The target was a TonB family protein from Morganellaceae, or possibly one domain of it: MKAEEQESEKSRSSAAPTTSSAKANNVTARTAASYESNSDAIADAKAVWQAEVTGHLNRYKKYPDDAQRRKRTGRPMVKFTVNQLGAVLDSELTRRSGTNSLDREARMVLERSQPLPKPPDVILTHGRITVELPIDFYLSQ

The starting binder was a 115-residue nanobody: QVQLVESGGALVQPGGSLRLSCAASGFILRLENVRWYRQAPGKEREWVAGMFSANGFISYEDSVKGRFTISRDDARNTVYLQMNSLKPEDTAVYYCNVFLFDDYWGQGTQVTVSS

Backbone model:
Amino acid sequence: MKAEEQESEKSRSSAAPTTSSAKANNVTARTAASYESNSDAIADAKAVWQAEVTGHLNRYKKYPDDAQRRKRTGRPMVKFTVNQLGAVLDSELTRRSGTNSLDREARMVLERSQPLPKPPDVILTHGRITVELPIDFYLSQ
Amino acid sequence: QVQLVESGGALVQPGGSLRLSCAASGFILRLENVRWYRQAPGKEREWVAGMFSANGFISYEDSVKGRFTISRDDARNTVYLQMNSLKPEDTAVYYCNVFLFDDYWGQGTQVTVSS
């Protein structure tokens, strides 16, 4: 049961133990469940935001002409920090694709597509979040 | 040729002020995102402030908010970092950076805050 912080008659149906013990237990359970529920909610919010960022970057990425002509594909990885306004404060290529132009575009798309989707406040630490995401370059032929 | 040249670093006492400059050549600075970084001895380079031209946003690292101000002079193709209320913790080499197909860094300017 989610931290109810209260109470409910959970068992209610069944009666809870004495009201004061049940309330104390319920407050503790709600506090613990609220803490764990906050953890799950933050993880969910982060995943939703990362999916939004991935979709955003996919709309703005451009396949470099030289890589497309040579039929080069790859999944460079970038690590970057975003503030509450969607600005990319810092970025770093953390995995090379084997093709320099794909690697350059993986960082260029971050610069070009700002602002990124705004991260929700709950996933920020000191107004920022650092993530590492792949930028996929594939050819559908 | 893309170049960035930092200047203005000096030795100052705690509570003092400095203005750093980053003069750019080979590109139009106001069209690009420009960032200030610093590196203290034995530490990794850390981001300090950025000016993000597409949206007109300016952002600061938490420990410098309210003390540092980034600004730009378009006629001089130069970005500034005004640093007030300096603390010993601000001692570092300060760098400006742009990313134009690759990273471009200046050579850095030393700021030392010591009594």

The site combined a helical face of the target, including Arg107, Met108 and Glu111, with strand and loop residues from Asn83 to Asp90 and a loop around Pro115. Numbering runs sequentially along each chain, with no antibody scheme applied. All structures and binding outcomes here are computational estimates, and none has been measured.

At the start, the binder's CDR1 supplied Asn33 and Arg35, both reaching target Glu111, while framework residues Tyr37 and Trp47 met target Asp90 and Leu89. CDR2 covered the neighbouring strand and loop residues, and CDR3 lay against the helix. Every replacement below was made in the binder, on the running best of the time.

The first variant, Asn55Gln in CDR2, was predicted to destabilize the complex greatly. Asn55 had rested against target Pro115. Glutamine keeps the amide and adds one methylene, yet the variant could not be placed reliably on the target, so the contacts offered no explanation.

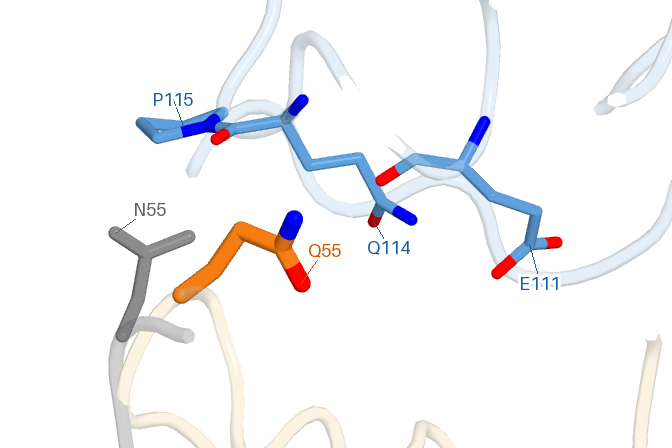
Asn55Gln on the earlier pose near target Glu111, Gln114 and Pro115, with the old side chain gray, the new one orange and target residues blue. Here and below, any dashes link polar atoms that lie close in one sampled model; the text goes by what most predictions agree on, which may be fewer bonds.

Combining Arg35Leu, Phe52Val, Phe57Leu and Phe99Leu gave a variant that underperformed heavily in silico. Arg35 had formed a salt bridge with target Glu111 and hydrogen bonds to the backbone of Val88 and Leu89. Phe52 had covered target residues 87 to 89, Phe57 had touched Leu85, and Phe99 had lain across Arg107, Met108 and Glu111. No dependable binding mode remained. Losing a charge and three rings could all have contributed.

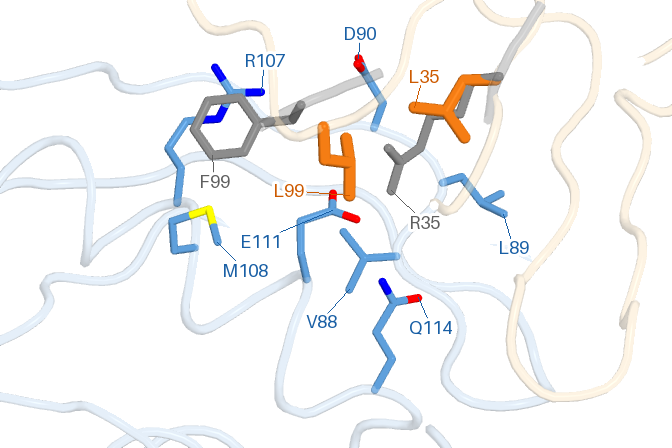
Phe99Leu and Arg35Leu on the earlier pose, near target Val88, Leu89, Arg107, Met108 and Glu111.

Asp103Ser, in CDR3, underperformed the running best in silico. The aspartate's salt bridge with target Arg107 became a hydrogen bond from serine, and the binder shifted. A neutral hydroxyl could still reach the arginine, but was probably a poorer partner than a negative charge.

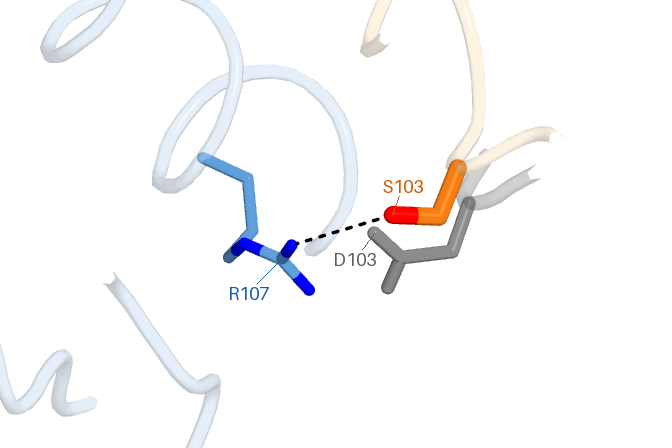
Asp103Ser beside target Arg107.

A large predicted destabilization followed Phe52Lys, Phe57Ser, Ser59Leu and Asp103Pro together. These replaced two CDR2 rings with polar groups, removed the hydroxyl that had bonded to target Asn83, and took away the acid facing Arg107. The variant's position was uncertain, and no single replacement could be blamed.

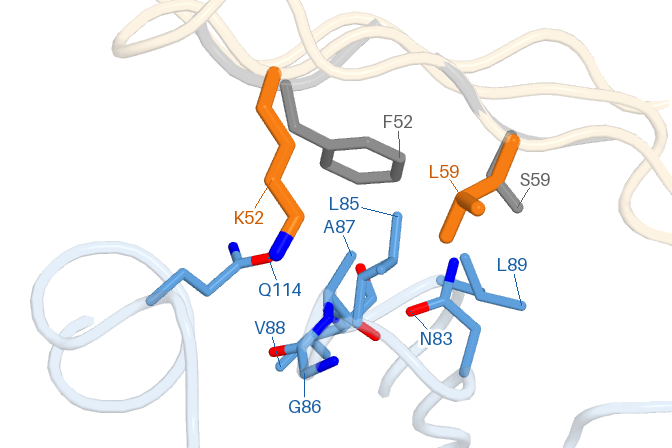
Phe52Lys and Ser59Leu on the earlier pose, near target Asn83, Ala87, Val88 and Leu89.

Asp103Glu was predicted to destabilize the complex severely. Glutamate retained the charge that had paired with target Arg107, but no convincing arrangement emerged. Since serine had kept a contact here, the position may have needed a short side chain as well as favouring an acidic one.

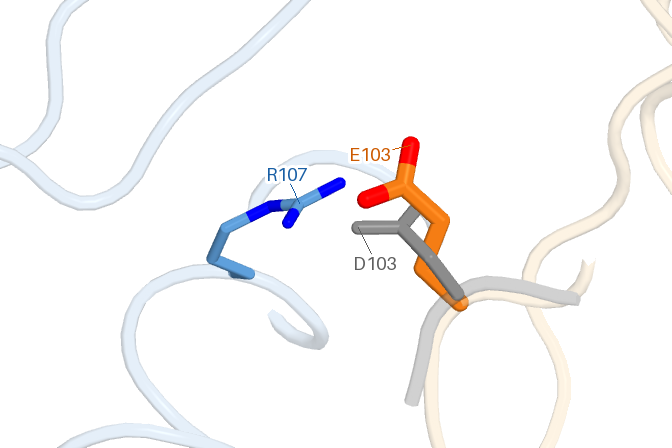
Asp103Glu on the earlier pose, beside target Arg107.

With Arg35Trp alone, the binder underperformed by a wide margin in silico and lacked a well-defined docking position. Arginine had used its positive, donor-rich tip to link target Glu111 with the backbone of Val88 and Leu89. Tryptophan's bulky, neutral ring has only one donor and presumably could not do both jobs.

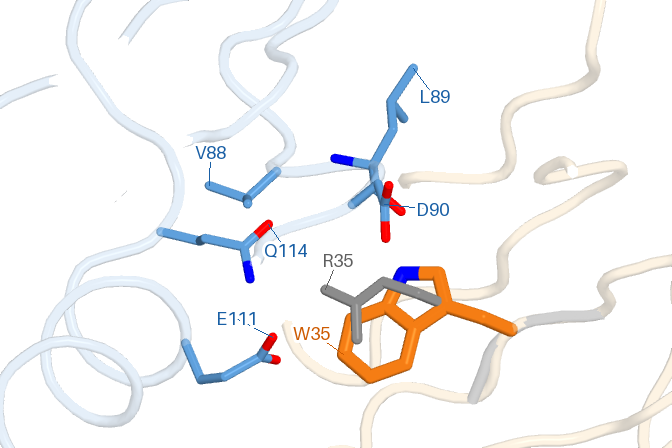
Arg35Trp on the earlier pose, near target Val88, Leu89 and Glu111.

The variant carrying Phe52Lys, Asn55Gly, Phe99His and Asp103Leu also fell far short in silico. It gave up the ring over target Val88 and the side chain against Pro115. On the helix, it set a more polar ring by Met108 and a hydrocarbon by Arg107. With no trustworthy model of the complex, these effects could not be separated.

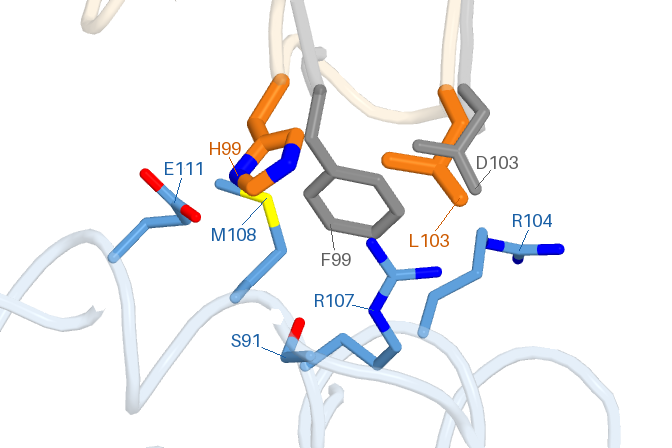
Phe99His and Asp103Leu on the earlier pose, near target Arg107, Met108 and Glu111.

Arg35Pro was predicted to be strongly destabilizing, and left the binder's placement unresolved. Proline offers neither a charge for target Glu111 nor a donor for the target backbone. It may also have disturbed the nanobody's own strand.

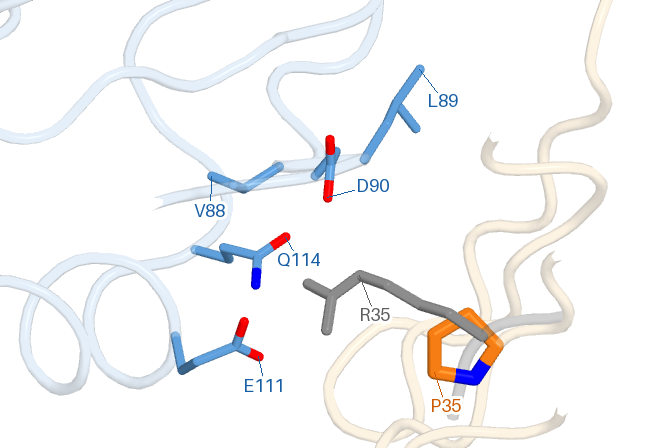
Arg35Pro on the earlier pose, near target Val88, Leu89 and Glu111.

Together, Asn33Asp, Phe52His, Phe57Gly and Ser59Asp underperformed drastically in silico. Asn33 had hydrogen-bonded to target Glu111, so aspartate risked bringing like charges together. The other replacements altered the contact with target Asn83 and reduced the nonpolar cover over Leu85 and residues 87 to 89. These remained possibilities, as no reliable complex was obtained.

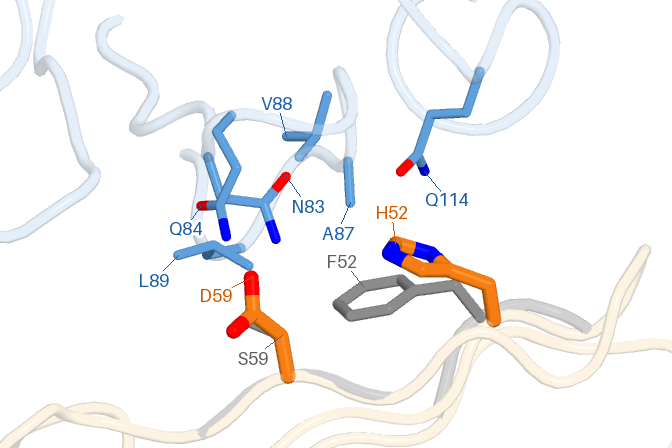
Phe52His and Ser59Asp on the earlier pose, near target Asn83, Ala87, Val88 and Leu89.

Asn55His was predicted to destabilize the complex, though less than glutamine had. It put a rigid ring where the small amide had touched target Pro115. The binding geometry was again unclear, leaving the cause open.

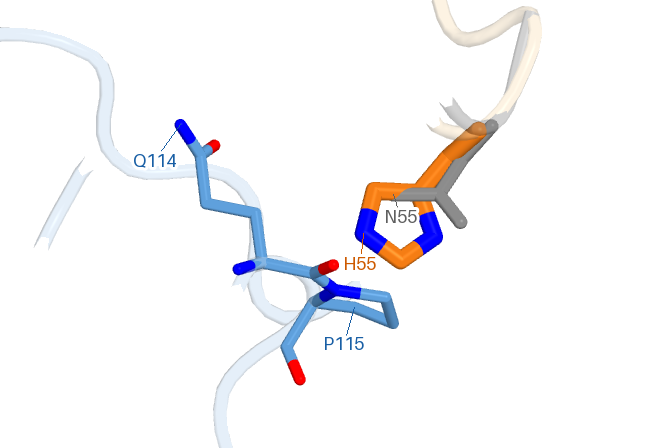
Asn55His on the earlier pose, near target Gln114 and Pro115.

In silico, Arg35Ser underperformed sharply and yielded no credible docking. Serine can donate a hydrogen bond, but it is uncharged and was probably too short to span the distance between target Glu111 and the Val88 backbone.

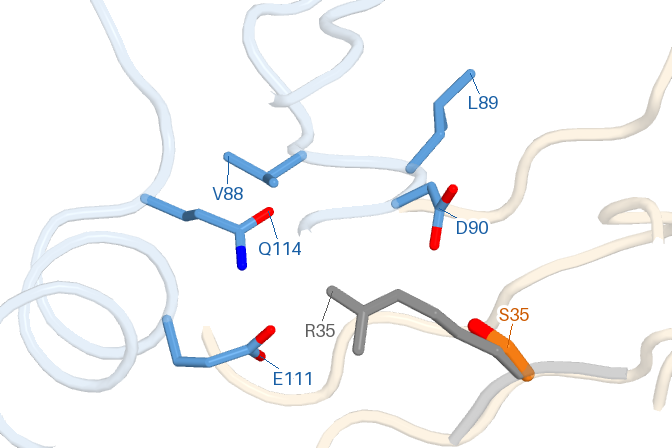
Arg35Ser on the earlier pose, near target Val88, Leu89 and Glu111.

Arg35Val likewise brought a large predicted destabilization, with no settled binding mode. Valine suits a strand but has no polar group to offer target Glu111. Aromatic, cyclic, small polar and branched side chains had now all fared poorly here, suggesting that arginine's reach and charge were what mattered.

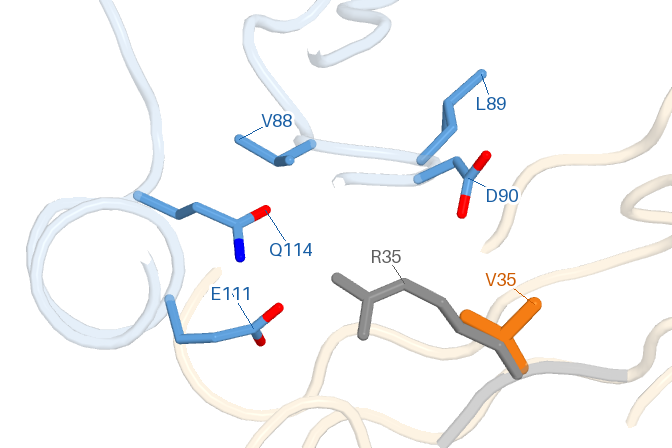
Arg35Val on the earlier pose, near target Val88, Leu89 and Glu111.

Asn55Arg outperformed the starting design in silico and became the running best. Where asparagine had touched only target Pro115, arginine lay along both Gln114 and Pro115 and hydrogen-bonded to target Tyr60. The binder shifted as well: its Phe57 left target Leu85 for Pro115, and its Arg35 lost the bond to the Leu89 backbone. The new contacts and altered seating apparently outweighed those losses.

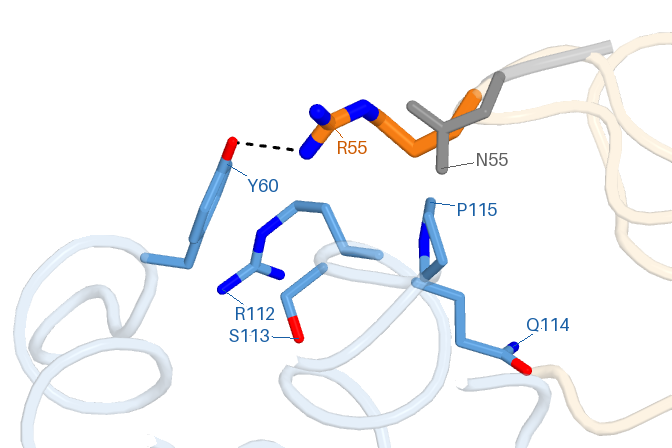
Asn55Arg with the old binder laid onto the new pose, near target Tyr60, Gln114 and Pro115.

Adding Asn33Asp, Ala54Leu, Phe57Leu and Phe101Gly to that design was predicted to destabilize the complex substantially. Asn33 had been bonding to both the side chain and backbone of target Glu111, and Ala54 had just grazed Arg112. Phe57 had sat against target Ala87, Gln114 and Pro115, and Phe101 against Arg104. Charge repulsion, crowding and lost ring surface were all plausible, but the variant could not be positioned well enough to tell.

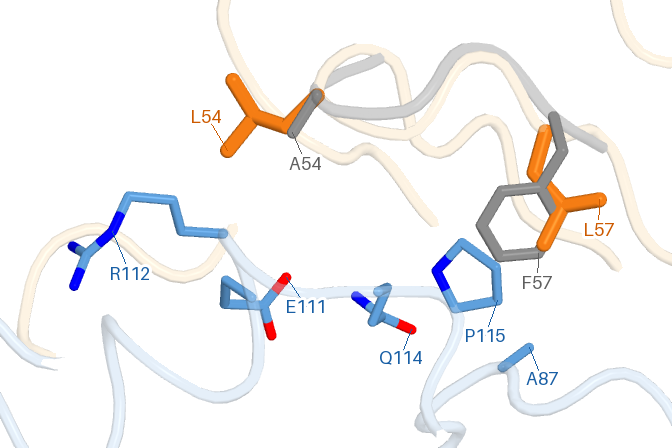
Phe57Leu and Ala54Leu on the earlier pose, near target Ala87, Arg112, Gln114 and Pro115.

The set Val34Met, Phe52Tyr, Phe101Glu and Asp102Arg was predicted to stabilize the complex, and all four were carried into the running best. Tyr52 kept the ring's contacts with target Ala87 and Gln114 and added a hydrogen bond to the Val88 backbone. Glu101 lay against target Arg104 as phenylalanine had, bringing a complementary charge but no observed salt bridge in the model. Positions 34 and 102 made no consistent target contact before or after. The new hydrogen bond was an appealing explanation, but no variant tested it alone.

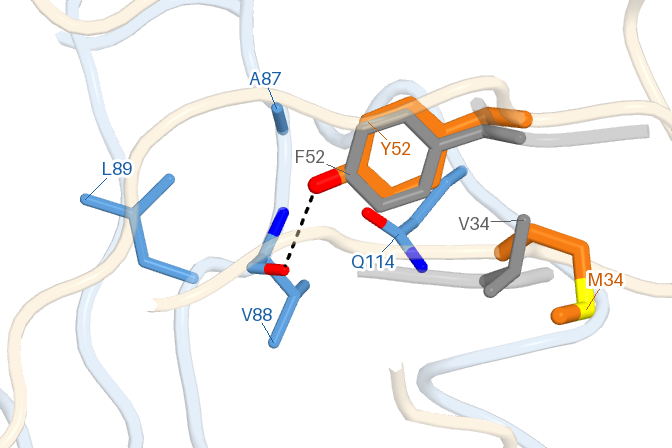
Phe52Tyr and Val34Met, with target Ala87, Val88, Leu89 and Gln114.

Arg35Tyr, Tyr52Arg, Phe99Asn and Asp103Glu, made together, underperformed that design badly in silico. They changed both residues bonding to the target's Val88 backbone, removed the charge facing Glu111 and the ring over Met108, and lengthened the acid at Arg107. No reliable pose was found. The result agreed with the earlier single replacements at 35 and 103, without singling out either.

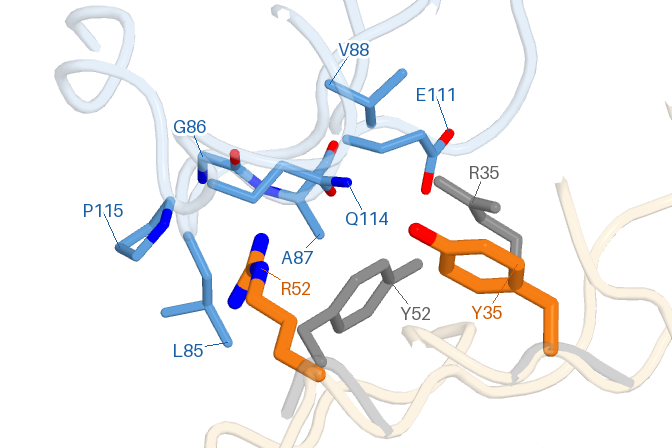
Tyr52Arg and Arg35Tyr on the earlier pose, near target Ala87, Val88, Glu111 and Gln114.

Arg55Gln outperformed the running best by a large margin in silico and was kept. Glutamine gave up arginine's contacts with target Tyr60 and Pro115, stayed against Gln114, and hydrogen-bonded to the backbone of Glu111. Meanwhile, binder Asn33 lost its own bond to that backbone, and Phe57 lost contact with target Gln114. This exchange did not by itself explain so large a gain. Glutamine at 55 had been strongly unfavourable in the starting design, so its value evidently depended on the four intervening replacements, perhaps through how they seated the binder.

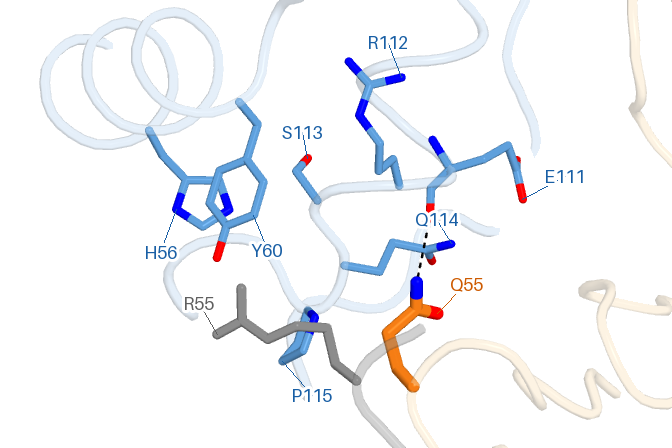
Arg55Gln near target Tyr60, Glu111, Gln114 and Pro115.

The best design overall thus differed from the start by Val34Met, Phe52Tyr, Asn55Gln, Phe101Glu and Asp102Arg. It far outperformed the start in silico, and its interface was predicted with confidence: QVQLVESGGALVQPGGSLRLSCAASGFILRLENMRWYRQAPGKEREWVAGMYSAQGFISYEDSVKGRFTISRDDARNTVYLQMNSLKPEDTAVYYCNVFLERDYWGQGTQVTVSS

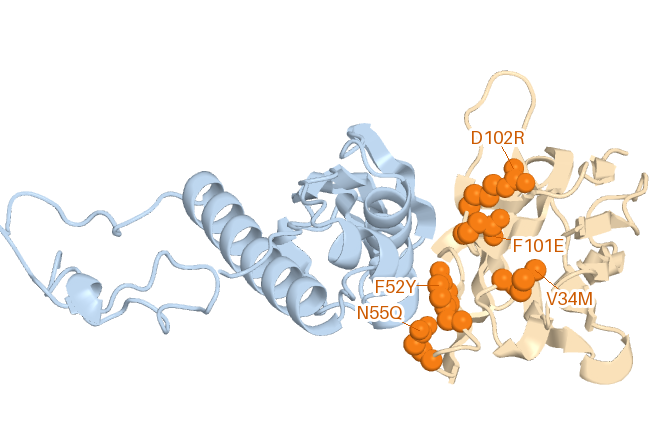
The final complex, with the target pale blue, the binder pale orange and side chains that differ from the start as orange spheres.

For this target, the predictions favour a binder with arginine at 35, pairing with target Glu111 and bonding to the Val88 backbone, and a short acid at 103 facing target Arg107. These two positions had the clearest support from single replacements. Around them, the best model used Asn33 on target Glu111, Ser59 on Asn83, and framework Tyr37 and Trp47 over Leu89 and Asp90. It placed rings at binder positions 52, 57 and 99, with Tyr52 also reaching the target backbone and Phe99 covering the helix at Met108, while Glu101 sat against target Arg104. Position 55 favoured glutamine, but only alongside the other retained replacements.

The predictions argue against replacing Arg35 and against lengthening or neutralizing Asp103. More tentatively, since these came only in combinations, they discourage an acid at 33 and smaller or non-aromatic side chains at 52, 57 and 99.